# Reshaping a minibinder against a DUF4387 protein

A phenylalanine sits on a strand of the target, a DUF4387 domain-containing protein from Alphaproteobacteria, offering its ring to the binder. Nearby strands mix aliphatic side chains with lysines, arginines and aspartates. A 66-residue helical minibinder lies across this surface.

Target sequence: MTARRLREIADIVRSKNAGPYRITFDILCRDRANYELIRDSGAITPATVARAYGLSESDISSFFAIDQANAIKVTIRRPRAQGASGEGDMYGCQQHVPLMSMLVPTP

Starting binder: GPLTPEQQRKAEMALRLALEAIAAVSEVLREVLEKTGDPDVYDRGKLAALDSLDVVENAIERAAEQ

The two are predicted to dock like this:
Amino acid sequence: MTARRLREIADIVRSKNAGPYRITFDILCRDRANYELIRDSGAITPATVARAYGLSESDISSFFAIDQANAIKVTIRRPRAQGASGEGDMYGCQQHVPLMSMLVPTP
Amino acid sequence: GPLTPEQQRKAEMALRLALEAIAAVSEVLREVLEKTGDPDVYDRGKLAALDSLDVVENAIERAAEQ
């Protein structure tokens, strides 16, 4: 039994701004088996994502596991640091790094 | 302010319709991938479809802020 980082299983992990105080993440797989592994492992849930970002679960504004797209979409609500927001997108564009580093238990 | 219960039901229905559209487009993209073997078209198409859900969610959020 091993664990792998999310970025090693998913084909795409990305983030984008979803309004001034929301960030959305997309986790995409080309392979259904990899999607099901991520979906069913318990590694990516509102609770685990909130913990990874230092948020409460109520700060997860939406969570979708979209089976026919082999994709998970999760949106978090958080205040943007003024200076980090203005330069962070260029230098600290690491908004999805905690997500990509989450460990997925593998059989 | 918060949406009324009726407005909330309509917003939830709009989200379900967007999810159904994403599912339908994803099926088409999967069929195209199987024929062409081109993962870039597949990946970009799925990302574009997922962006449409963001648009719907943002519109609902802005309405709830009124």

All structures and outcomes here are a model's predictions, plausible but untested by experiment. Each variant is made from, and compared with, the running best, which begins as the starting binder. Substitutions always refer to the binder.

## L53G

L53, on the binder's second helix, rests against target F64 and K73. With glycine there, predicted binding is essentially unchanged, and leucine stays. G53 makes no lasting contact, while binder I22 and E27 settle against target I66 and Q68. These gains may offset the loss, or the leucine may simply contribute little.

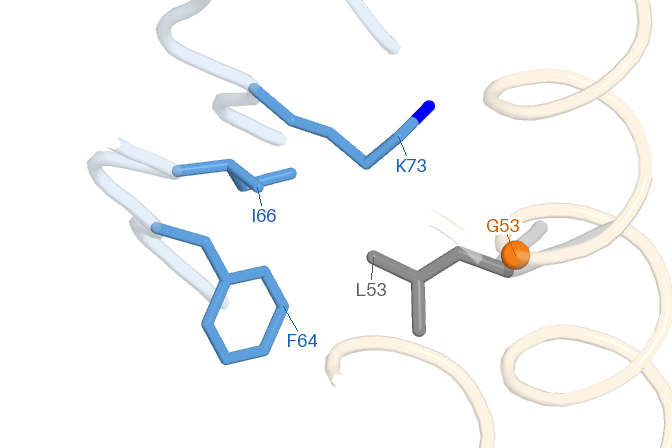
L53G beside target F64, I66 and K73, with the old side chain gray, the new one orange and target residues blue, as in all the close-ups. Each close-up shows one of several predicted models, with close polar atoms joined by dashes; the discussion ignores those that don't recur across predictions.

## L19F and N58G

On the first helix, L19 touches target F64 and I66; on the second, N58 hydrogen-bonds to target R22. This pair is disfavored by the calculation. F19 keeps the same partners, G58 only grazes R22, and binder E61 forms a salt bridge with that arginine. The lost hydrogen bond, glycine's poor helix propensity or the bulkier ring could each be responsible.

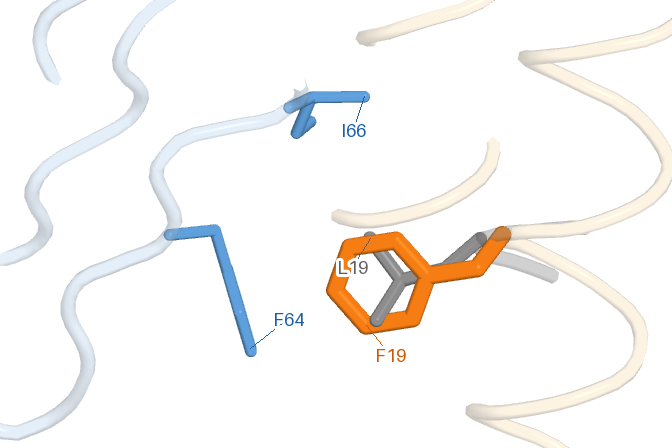
L19F with target F64 and I66.

## E57F and N58D

E57, on the second helix, hydrogen-bonds to target S62 and leans on F64, while its neighbor N58 bonds to target R22. Computed binding goes down sharply. F57 touches S62 and F64 but cannot make the hydrogen bond, and D58 finds no stable partner despite its negative charge. Losing both polar links is a plausible cause, though their shares cannot be separated.

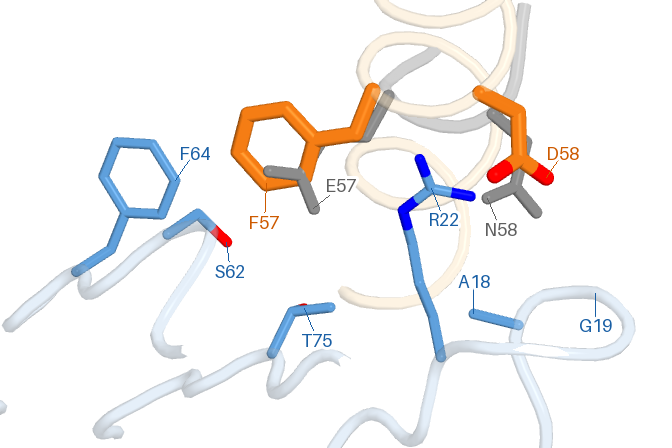
E57F and N58D near target R22, S62 and F64.

## A23E and L47Y

A23, on the first helix, meets target Q68, and L47, on the second, lies over target I12, R14 and L28. The variant is a poorer predicted binder. Both new residues keep those partners, but binder K46 and L50 lose touch with target L28 and D26, respectively. The larger tyrosine may displace its neighbors, although E23 could also contribute.

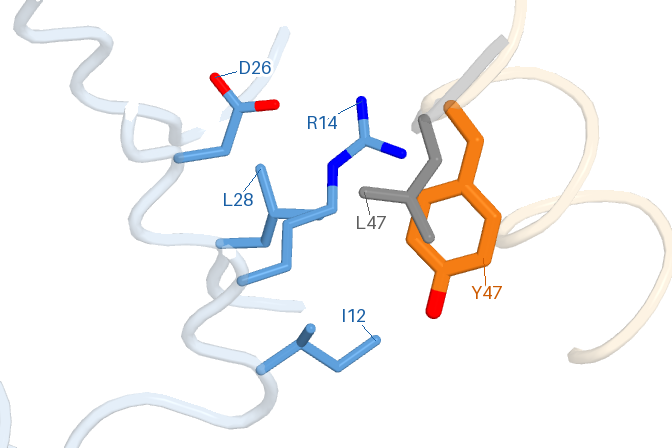
L47Y with target I12, R14, D26 and L28.

## D54W

D54, on the second helix, forms salt bridges with target K16 and K73. Predicted binding is greatly reduced. The tryptophan lies against target K16, A18 and T24, and both bridges are gone. Nonpolar contact seems a poor exchange for a carboxylate between positively charged lysines.

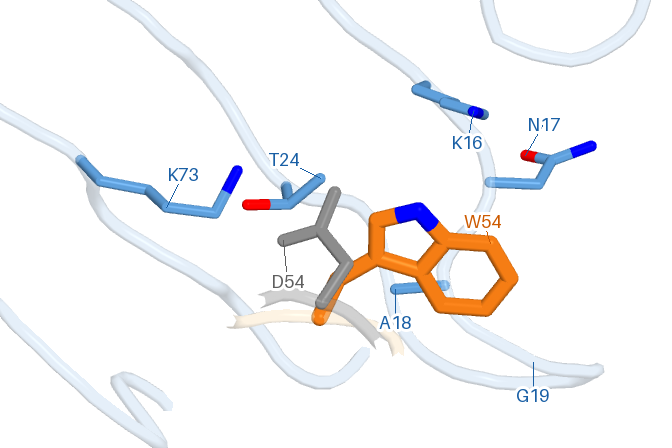
D54W among target K16, A18, T24 and K73.

## I22H and S26T

Both positions are on the first helix, where I22 brushes target I66 and A69, and S26 sits against A69. The calculation strongly disfavors the variant and cannot place it reliably on the target. A polar ring beside a nonpolar patch, or an added methyl group in a tight space, might be the trouble, but there are no dependable contacts to tell us.

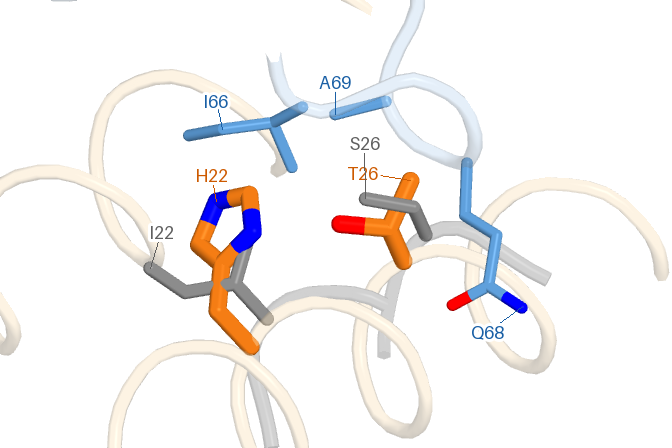
S26T and I22H near target I66, Q68 and A69.

## L50H and D51R

L50, in the middle of the second helix, touches target D26, L28 and A71, and its backbone hydrogen-bonds to target K73. D51 pairs with target K16 but also lies near the like-charged D26. Computed binding falls steeply, and no convincing binding arrangement emerges. Histidine may fit badly in leucine's place, and arginine would bring positive charge toward target R14 and K16; either could be enough.

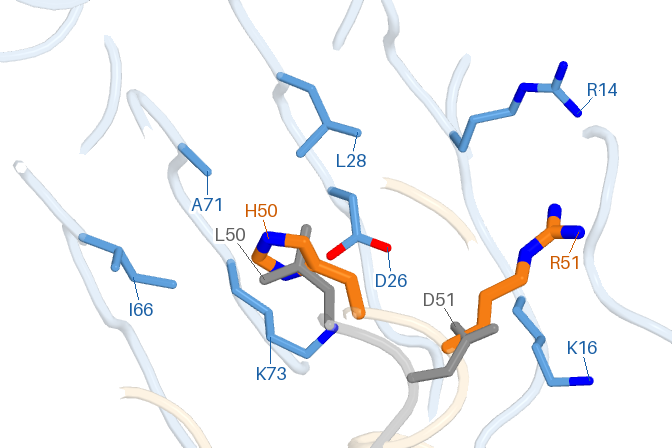
L50H and D51R with target R14, K16, D26, L28, A71 and K73.

## L50Y

Here the leucine over target D26, L28 and A71 is replaced on its own. The result is a much poorer predicted binder, again without a trustworthy placement. This time the loss belongs to position 50 alone, which suggests that the space there cannot take a large, rigid ring.

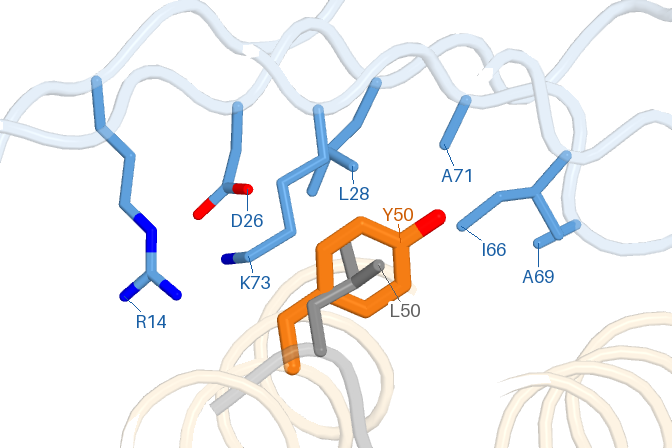
L50Y with target D26, L28, I66, A71 and K73.

## L50M

The same leucine, with its contacts to target D26, L28 and A71, now becomes methionine. Predicted binding is improved, and this variant becomes the running best. M50 keeps D26 and A71, gives up L28, and reaches target I66 and K73. Binder I22 also closes on I66, and N58 meets target A18. A flexible, unbranched chain can probably follow a contour that leucine fills less well and the rings fit poorly.

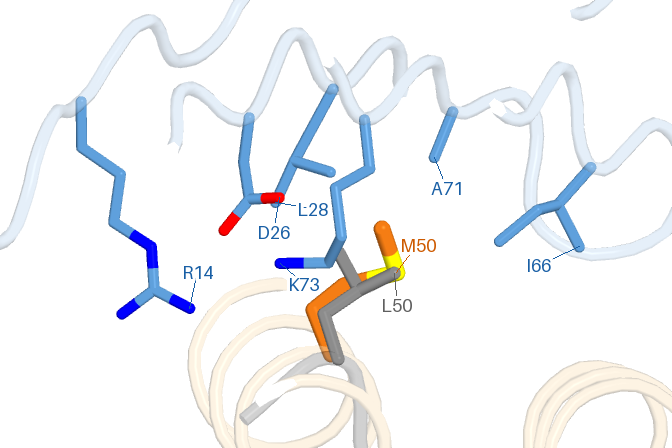
L50M with target D26, L28, I66, A71 and K73.

## I22S and D51E

In the running best, I22 rests on target I66, and D51 bridges target R14 and K16. Together the substitutions lower computed binding by a wide margin. S22 has no steady partner, E51 keeps only the bridge to R14, and binder D54 loses some contact with K16. Glutamate preserves the charge, so its extra length may matter here, as may the loss of isoleucine's nonpolar bulk.

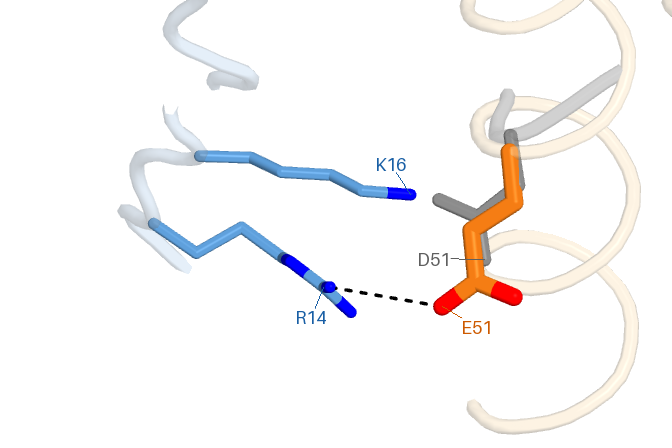
D51E with target R14 and K16.

## Y42W

Y42, early in the second helix, lies against R30 in a target loop. The calculation has no real preference between the two versions, so tyrosine is kept. W42 extends to target L28 and C29, but binder K46 loses its hydrogen bond to the C29 backbone and I22 leaves target I66. The gains and losses may roughly cancel.

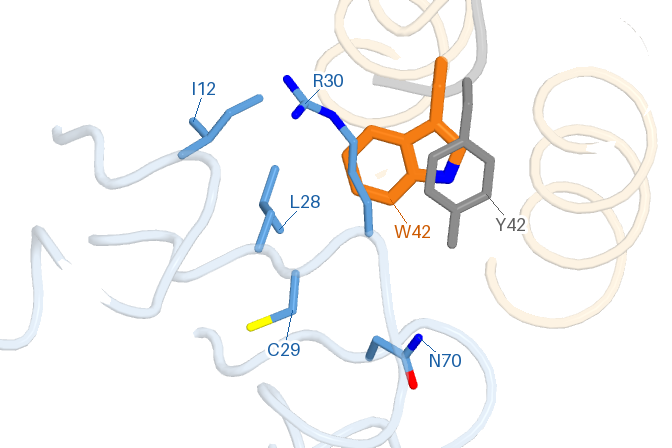
Y42W with target L28, C29 and R30.

## E57Y

E57, which bonds to target S62 and touches F64, is now changed by itself. Predicted binding drops markedly. Y57 touches S62 and bonds to the backbone of target S61, but leaves F64, and binder I22, K46 and N58 each lose a contact. Together with the earlier E57F variant, this suggests that an aromatic ring is a poor stand-in for the glutamate and its bond to S62.

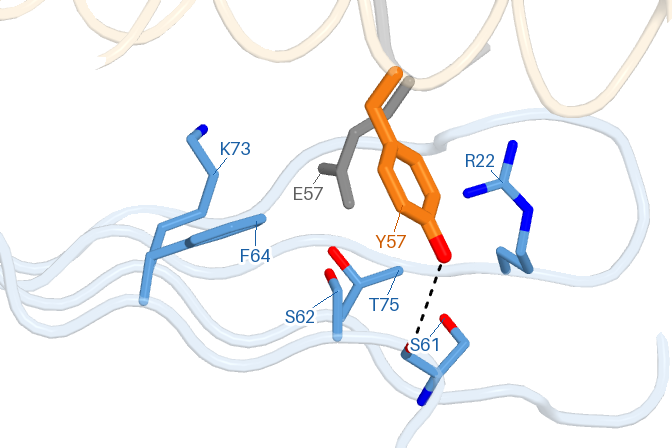
E57Y near target S61, S62 and F64.

## I22F and D43W

I22 touches target I66, while D43, on the second helix, touches target I12 and forms a salt bridge with target R30. The pair is heavily disfavored by the calculation. Yet F22 spreads over target I66, A69 and A71, and W43 covers target D11, I12, L28, C29 and R30. The salt bridge disappears, and binder M50 loses I66, perhaps crowded out by F22. Either ring may be too large; a broader footprint does not guarantee a better fit.

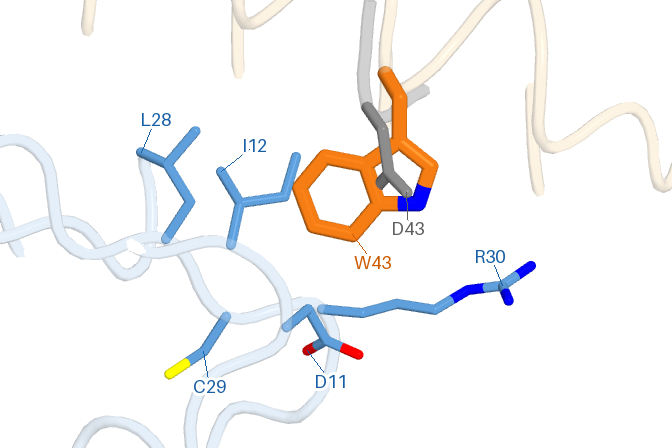
D43W with target D11, I12, L28, C29 and R30.

## A23G

A23 sets its methyl group against target Q68. Computed binding holds about level without it, and the running best keeps alanine. G23 scarcely reaches Q68, but binder E27 now hydrogen-bonds to that glutamine. The methyl contact appears to be minor or easily replaced.

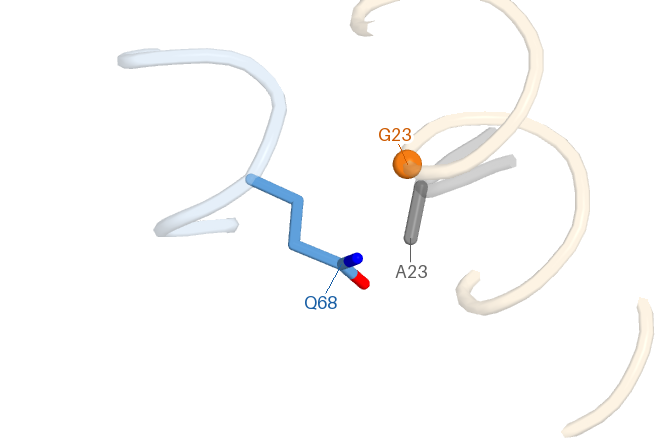
A23G beside target Q68.

## A18K and D43F

Binder A18, on the first helix, has no regular contact with the target; D43 touches target I12 and pairs with target R30. This variant is a better predicted binder and takes over as the running best. K18 also stays clear of the target, whereas F43 covers target D11, I12, L28, C29 and R30. Binder L33 joins it against that arginine.

Covering this partly nonpolar patch plausibly outweighs the lost salt bridge, though an indirect effect of K18 cannot be excluded. W43 touched the same residues, so the earlier decline may reflect its greater size or the accompanying I22F.

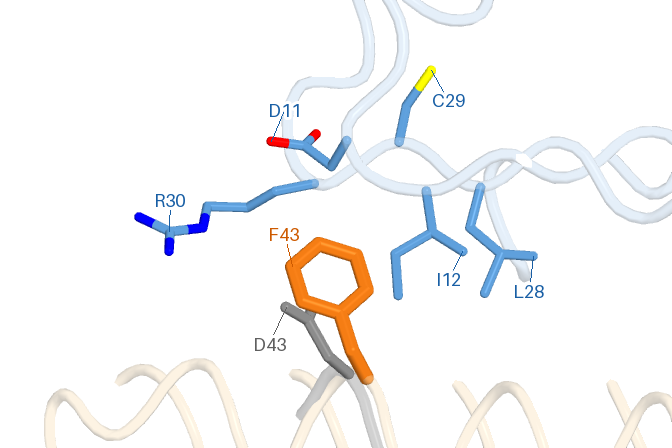
D43F with target D11, I12, L28, C29 and R30.

## K46D and D54E

K46, on the second helix, hydrogen-bonds to the backbone of target C29 and A69 and rests against A69. D54 bridges target K16 and K73. Predicted binding is severely reduced, and the model settles on no reliable complex. Aspartate cannot donate hydrogen bonds to backbone carbonyls as lysine does, and the longer E54 may also be misplaced between the target's lysines.

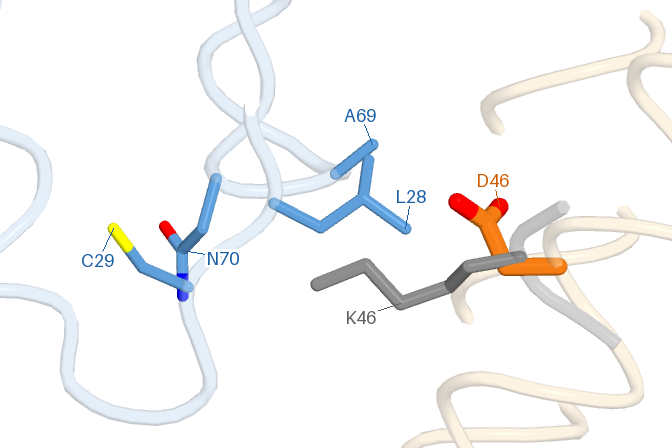
K46D near target L28, C29, A69 and N70, with the variant laid onto the earlier design's pose.

## K46R

The lysine that bonds to the backbone of target C29 and A69 becomes arginine, with no other substitution. Computed binding goes down substantially. R46 keeps the bond to C29 and still touches A69, but no longer bonds to it. On the first helix, L19, A23 and S26 lose contact with target I66, Q68 and A69, while L15, K18 and I22 meet target F64. The broad guanidinium group probably fits poorly where lysine's compact amine sat, shifting the binder. Positive charge alone is not enough.

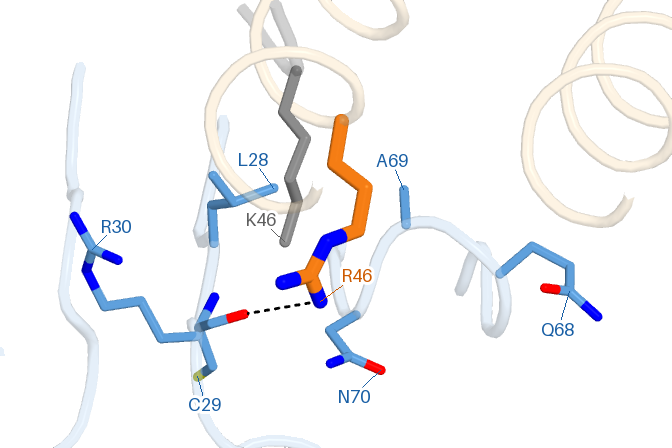
K46R with target C29, Q68, A69 and N70.

## The overall best design

The best design carries L50M, A18K and D43F. It is a better predicted binder than the starting sequence, and its interface is modelled with confidence.

Final binder: GPLTPEQQRKAEMALRLKLEAIAAVSEVLREVLEKTGDPDVYFRGKLAAMDSLDVVENAIERAAEQ

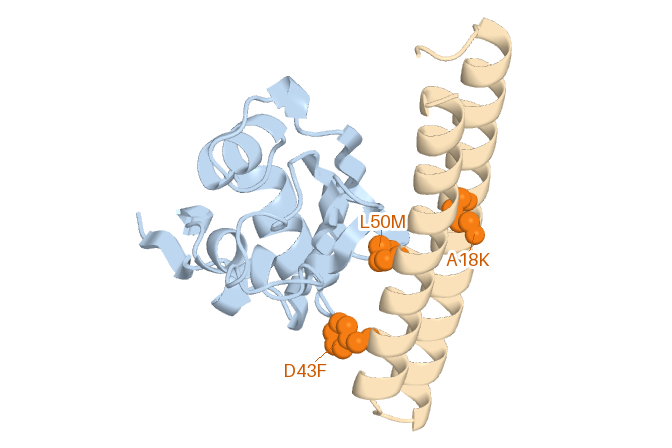
The final complex, with the target pale blue, the binder pale orange and the side chains that differ from the start as orange spheres.

## What this target wants from a binder

The predictions favor an interface carried mainly by the binder's second helix. At position 50 they prefer flexible, nonpolar methionine, reaching target I66 and A71. At 43 they favor phenylalanine over target I12, L28 and R30, with the caveat that it arrived alongside A18K. Leucine at 47 sits beside it on the same patch.

The favored polar contacts are specific. Lysine at 46 bonds to the backbone of target C29 and A69, aspartate at 54 bridges target K16 and K73, and glutamate at 57 bonds to target S62. Aspartate at 51, facing target R14 and K16, and asparagine at 58, facing target R22, also look worth keeping, though they were changed only in pairs. The same caution applies to L19, I22 and S26, which line the target's F64, I66 and A69 patch from the first helix.

The calculation tolerates glycine at 23 or 53 and tryptophan at 42, without rewarding them. It disfavors aromatic rings at 50, 54 and 57, and even the conservative exchange of lysine for arginine at 46. Avoid adding bulk merely to touch more of the target: the predictions favor side chains that fit while preserving these polar contacts.